A binder for this site on the DsrE/DsrF-like family protein from Alcanivoracaceae faced two kinds of chemistry on one helix: a patch of methionine, leucine and phenylalanine, and a pair of acidic side chains beside it. Covering nonpolar surface is generally rewarded, whereas covering a carboxylate is costly unless a polar partner replaces its water. All structures and binding outcomes described here were computed, not measured.

The target sequence was: MSPLLICRTPPHQDDSLAELLDMALTLAAFGQSVTLLFLGEAIQHLIGHGPATGRRDITELLNALSDYGITCAAPHSALETVTPFVPVTAVNDDALPALLAQASHAWGW

The starting minibinder, of 73 residues, was: SRRFRVYVDFLEKVFSRLSPEKRKEGEGFIEAVKEAESVEELRKIFEEIFEVLPEFSRAHRPAIEYILEKEEQ

Backbone model:
């Protein structure tokens, strides 16, 4: 089972996504295929970020994740209400409980 | 050990961003990883890194522990 990282907090609330990205990139450096799942208000990370000037740019990093073997995912119902600026794999809402229960390693903030 | 090259490559990349003083300490850890011959030795080295570099521990410990656990299986 591939590692599953779960983001549940919206932008600007804390450093949760930044920490999850550090973890995802570390796992990818060791050849792991990583899924970063955005639940609830965390979907706002995928729609509300502009490029940062002179700072680490989460938006550009999110756009590059597939090059590292990191998949962004979100519930299908959440994706019906937004237009993400990055590729996002839809997870059928009825498949979420099984996905979460079967993850060999799940991390979330 | 050549078995752990990916750990050496990872540490070289991450430690390249440290201050000169801390980078010298990081070089010692990198050399230890090159000489490690077991996952147990590797775990001990990483536990020392986590203790002396709190920022590294915060960013990398969960992922490294996952990778080390897989190495033992």
């Amino acid at each position: 089972m591939s590692p599953l990282l779960i983001c549940r907090t919206p932008p600007h609330q804390d450093d949760s996504l930044a920490e999850l990205l550090d973890m995802a990139l570390t796992l990818a450096a060791f050849g792991q295929s990583v899924t970063l799942l955005f639940l609830g208000e965390a979907i706002q990370h995928l729609i509300g970020h502009g490029p940062a000037t002179g700072r680490r740019d989460i938006t550009e990093l999110l756009n590059a994740l597939s090059d590292y073997g990191i998949t962004c995912a979100a519930p299908h119902s959440a994706l019906e209400t937004v237009t993400p600026f990055v590729p996002v794999t839809a997870v059928n809402d009825d498949a979420l409980p099984a996905l979460l229960a079967q993850a060999s390693h799940a991390w979330g903030w | 050990s050549r078995r752990f090259r990916v750990y050496v490559d990872f540490l070289e990349k991450v430690f390249s961003r440290l201050s000169p003083e801390k980078r010298k300490e990081g070089e010692g850890f990198i050399e230890a990883v090159k000489e490690a011959e077991s996952v147990e030795e590797l775990r001990k080295i990483f536990e020392e890194i986590f203790e002396v570099l709190p920022e590294f521990s915060r960013a990398h410990r969960p992922a490294i522990e996952y990778i080390l656990e897989k190495e033992e299986q």

From the binder's first helix, V6, Y7 and F10 gathered around target F30. Its fourth helix ran along the site, from a salt bridge between R58 and target E19 to a hydrogen bond between K70 and target Q32. Each step mutated the best design so far.

Carrying Y7P, the binder was predicted to bind like the starting design, which was retained. Proline kept the tyrosine's contact with target F30 and added A29, while binder F10 exchanged target F30 for L25. The aromatic ring at position 7 thus appeared dispensable in this setting.

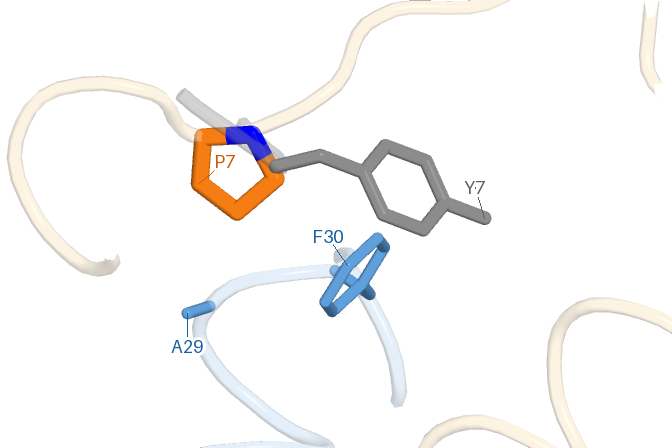
Y7P near target A29 and F30, with the old binder laid onto the new pose, the old side chain gray, the new one orange and target residues blue. These views use one predicted model apiece and draw its polar contacts as dashes; the text counts only contacts that most of the models share.

The binder was next changed by Y7L/F10M/Y66V, and severe impairment was predicted. No reliable complex could be modelled. Three rings had been removed together: binder Y7 and F10 had rested against target F30, and Y66 had spanned target P3, L27, Q32, H105 and W107. Smaller side chains probably could not cover the same surface.

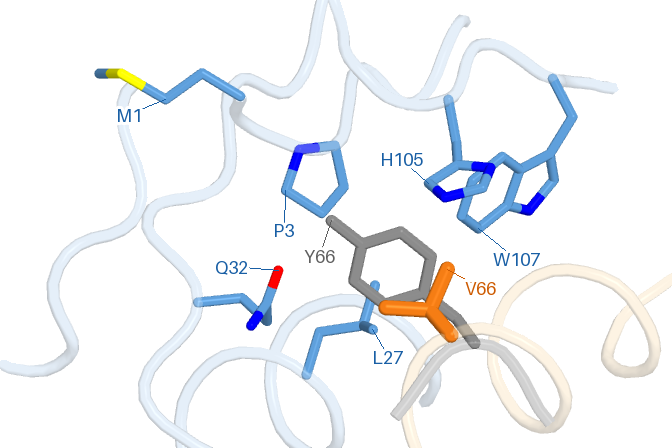
Y66V among target M1, P3, L27, Q32, H105 and W107.

The V6I/F10V variant's affinity was estimated to be lower than that of the starting design. Isoleucine reached target A29 as well as F30, and valine still met T26 and F30, but binder I64 lost both of those partners. Thinner packing may have outweighed a new salt bridge from binder R17 to target D22.

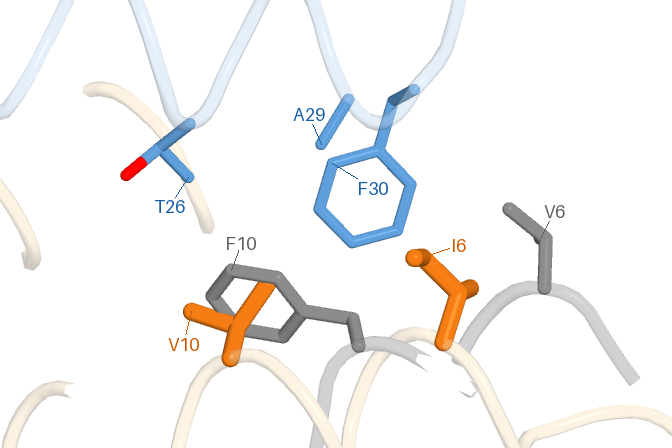
V6I and F10V beside target T26, A29 and F30.

F10W was computed to be favorable for binding and was carried forward. Tryptophan lay against target T26 and F30 as phenylalanine had, and its broader ring plausibly covered them more fully. Elsewhere, binder A59 gained contact with target M23, and K70 went from hydrogen bonding with target Q32 to simply resting against it.

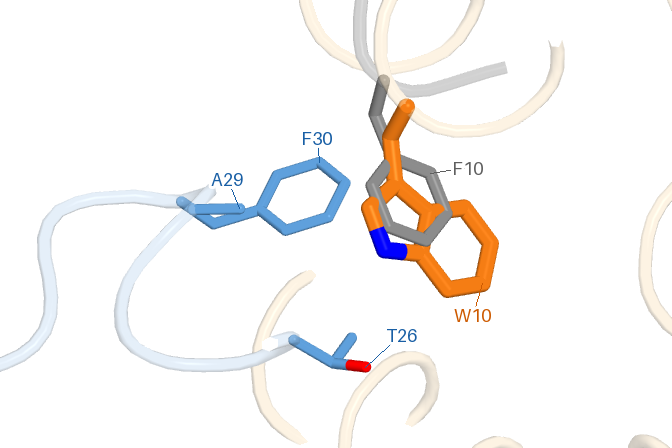
F10W beside target T26, A29 and F30.

The binder bearing W10G/A59H/I67W was expected to stick far worse than the best design so far, and its placement was uncertain. Glycine removed the ring covering target T26 and F30, histidine added bulk beside E19 and M23, and tryptophan replaced an isoleucine fitted among L27, F30 and Q32. Lost packing, crowding or both could have been responsible.

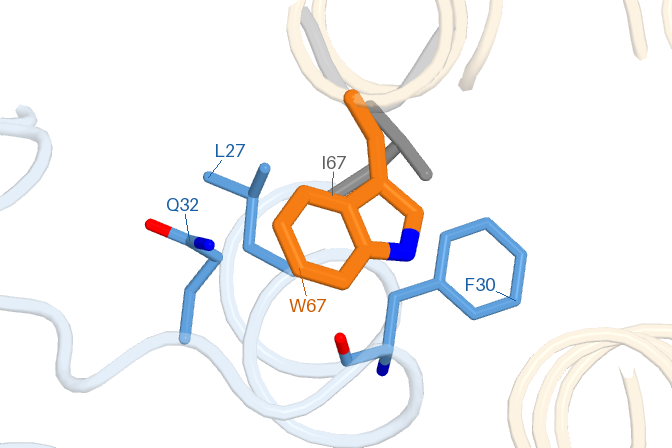
I67W near target L27, F30 and Q32.

With H60R/P62L, the binder outperformed the best design so far in the predictions, and both mutations were kept. Histidine's hydrogen bond to target T26 gave way to an arginine salt bridge with D22, while leucine touched M23 where proline had touched M23 and W107. Binder S57 also gained a hydrogen bond to target D22, although R58 lost its bridge to target E19. Better pairing of the aspartate or a larger nonpolar side chain on the methionine may have helped, but the step did not separate them.

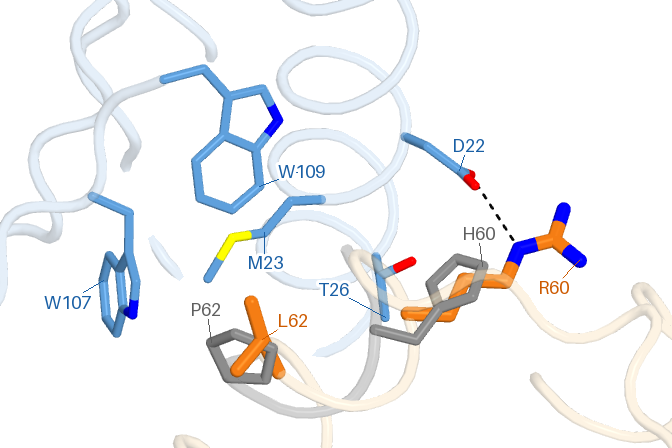
H60R and P62L with target D22, M23, T26, W107 and W109.

Carrying R58Y/A63E, the binder was predicted to bind far worse than the best design so far, with no dependable bound arrangement. Binder R58 had only grazed target W109, whereas A63 had sat against target T26 and L27. Forcing a carboxylate into that largely nonpolar space seemed the likelier cause.

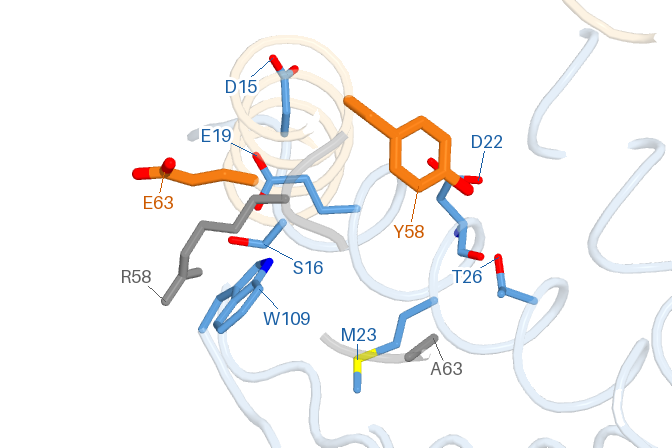
R58Y and A63E, laid onto the earlier design's pose, with target D15, S16, E19, D22, M23, T26 and W109.

When the binder was changed by R58Y/A59K/A63V, the computed result was impairment. Tyrosine found no lasting partner, lysine formed a salt bridge with target E19, and valine added M23 to alanine's contacts. However, binder S57 lost its hydrogen bond to target D22, and L62 left target M23, suggesting that the larger side chains displaced their neighbours. A complex could still be modelled with R58Y present, strengthening the suspicion against A63E in the previous step.

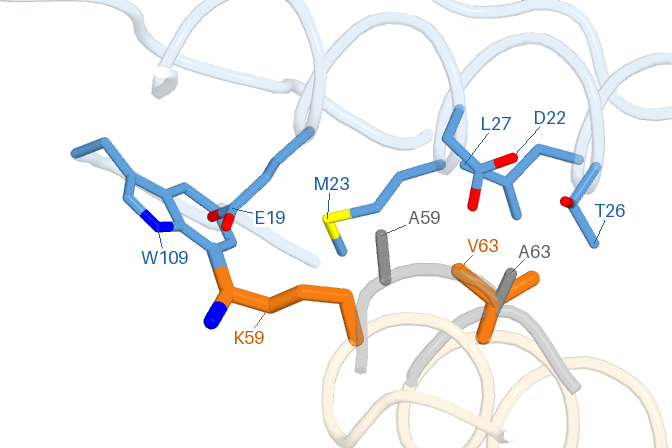
A59K and A63V with target E19, D22, M23, T26, L27 and W109.

The I67Y variant's affinity was estimated to be far below that of the best design so far. Isoleucine had nestled among target L27, F30 and Q32. Tyrosine still touched the first two and made hydrogen bonds to the backbone of L27 and Q32, but binder I64 lost target T26. The long, rigid ring probably fitted poorly, at a cost that the new hydrogen bonds did not repay.

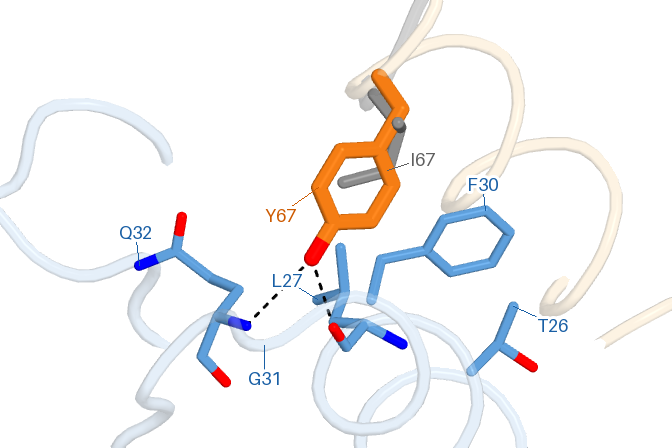
I67Y among target T26, L27, F30, G31 and Q32.

V6M/W10Y had essentially no computed effect on binding and was not adopted. Methionine met target F30 as valine had, and tyrosine preserved the tryptophan's contacts with T26 and F30. Another large aromatic residue thus seemed acceptable at position 10, at least alongside M6.

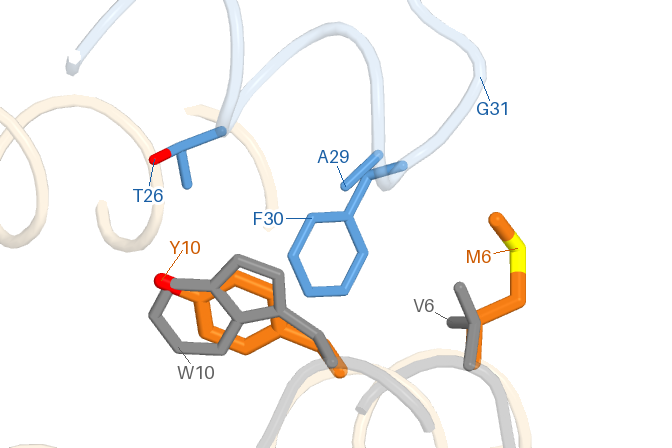
V6M and W10Y beside target T26, A29, F30 and G31.

The binder bearing A59G/I67L/K70L was expected to stick better than the best design so far, and it took that place. Where alanine had leaned on target E19 and M23, glycine made a backbone hydrogen bond to E19, as did binder R58. Removing the methyl group may have let the carboxylate approach the free amide groups at the start of the helix. Binder L67 kept isoleucine's partners, L70 only brushed target Q32, and R60 lost its salt bridge to target D22. The gain could not be assigned to any one mutation.

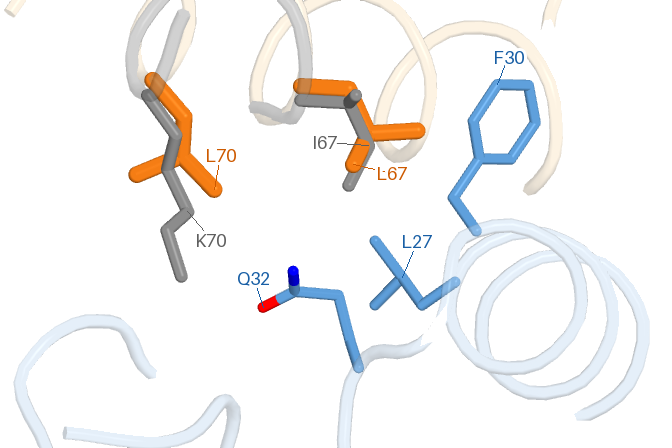
I67L and K70L near target L27, F30 and Q32.

With G59A/L62P/L67I, which restored three starting residues, the binder underperformed the best design so far in the predictions. Both backbone hydrogen bonds to target E19 disappeared, as did the bond from binder S57 to target D22. Proline touched target W107 in place of W109, and position 67 kept its partners. Binder R58 regained its salt bridge to target E19, apparently without making up for the losses.

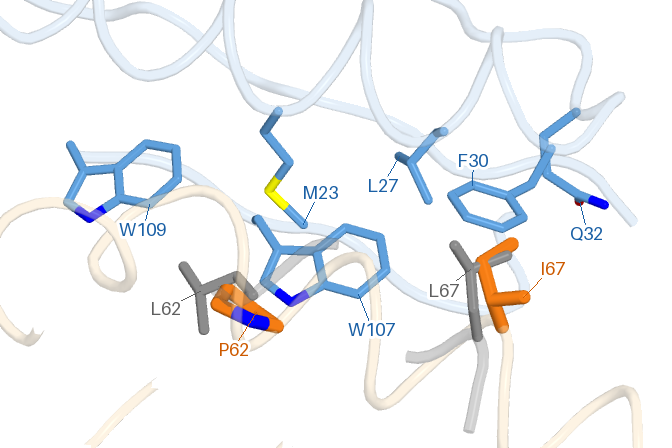
L62P and L67I with target M23, L27, F30, Q32, W107 and W109.

Carrying V6G/K24I, the binder was predicted to bind like the best design so far, which stayed unchanged. Glycine scarcely reached target F30, and binder I64 also lost that contact, while position 24 had no stable partner before or after. The valine's packing therefore seemed to contribute little.

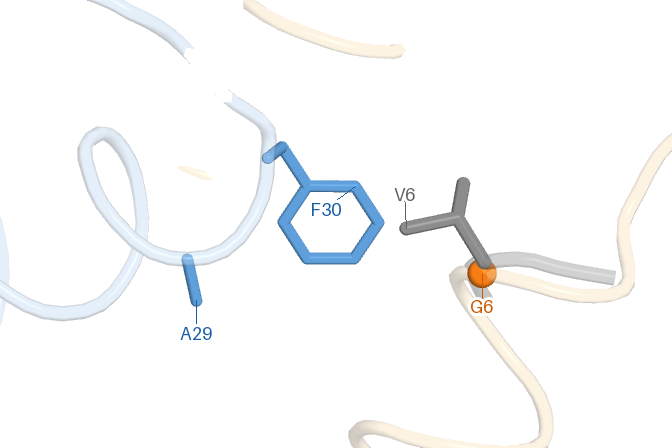
V6G beside target A29 and F30.

The binder was then changed by E25L/S38T, with no net effect on modelled binding, and the pair was set aside. Neither position, one in the second helix and one in a loop, engaged the target consistently in either form, which probably explained the indifference.

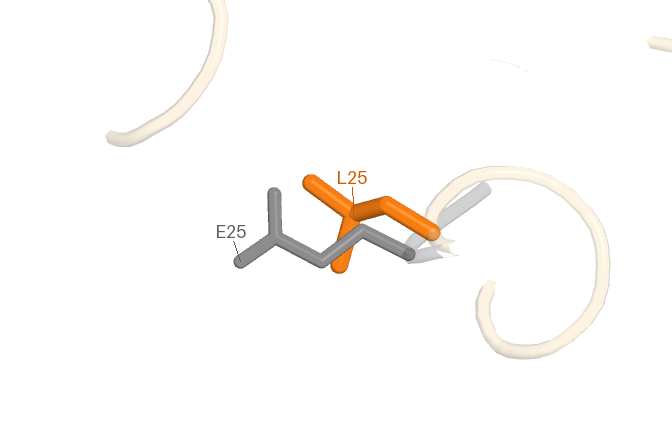
E25L, with no target residue close enough to be drawn.

The Y7M/R58Q variant's affinity was estimated to be lower than that of the best design so far. Methionine still met target F30, and glutamine kept the backbone hydrogen bond to E19 but lacked arginine's contact with W109. Losing that contact, or a positive charge near the acidic residues, may have mattered, although a cost from Y7M could not be excluded.

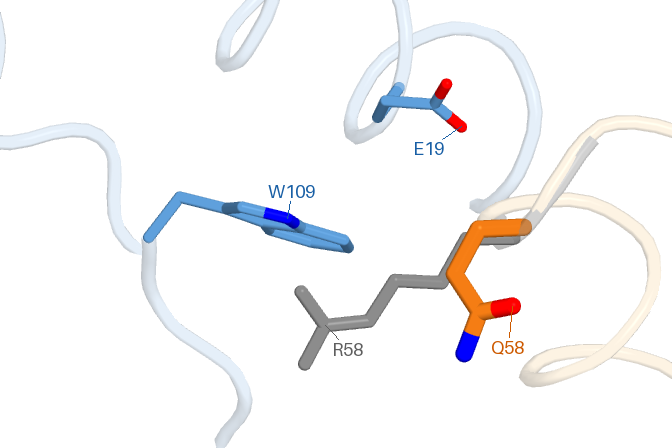
R58Q near target E19 and W109.

G59S/I64P/L67I was computed to be strongly unfavorable and yielded no trustworthy complex. Serine restored a side chain beside target E19, and isoleucine returned to a position where it had been tolerated. Proline replaced a residue touching target F30 and, lacking an amide hydrogen, plausibly disrupted the middle of the binder's main contact helix.

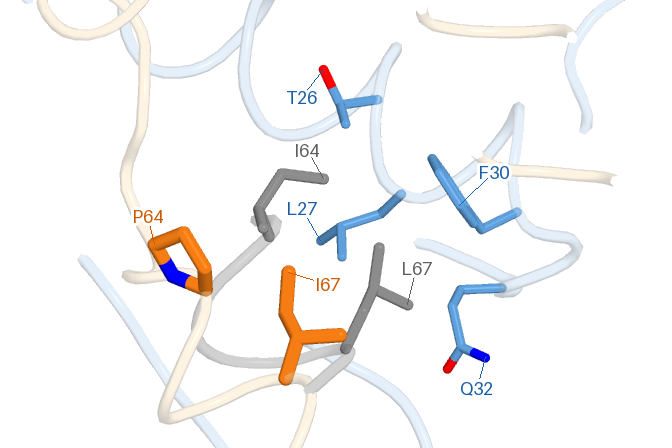
I64P and L67I, laid onto the earlier design's pose, with target T26, L27, F30 and Q32.

The best design overall carried F10W/A59G/H60R/P62L/I67L/K70L. It was predicted to bind far better than the start, and its interface was modelled with confidence.

Its sequence was: SRRFRVYVDWLEKVFSRLSPEKRKEGEGFIEAVKEAESVEELRKIFEEIFEVLPEFSRGRRLAIEYLLELEEQ

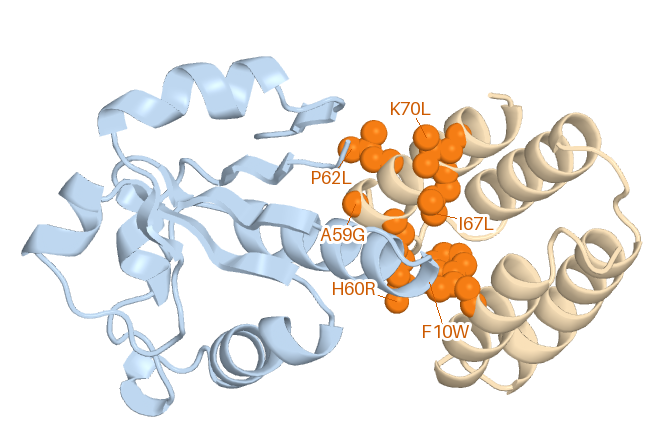
The whole final complex, with the target pale blue, the binder pale orange and side chains that differ from the start as orange spheres.

Taken together, the predictions favored a large aromatic residue at binder position 10 over target T26 and F30, and a closely fitting nonpolar face on the fourth helix. That face placed L62 on target M23 and W109, a small A63 against M23, T26 and L27, and an aliphatic L67 among L27, F30 and Q32. Binder Y66 extended it to target H105 and W107, although this residue was never varied alone. At the acidic end, the favored design offered backbone hydrogen bonds from R58 and G59 to target E19, and a hydrogen bond from S57 to target D22. Binder positions 6 and 7 appeared more tolerant. The clearest thing to avoid was a bulky ring at position 67. Evidence from combined mutations also argued against charge or bulk at 63, proline at 64, and small side chains at 10 or 66.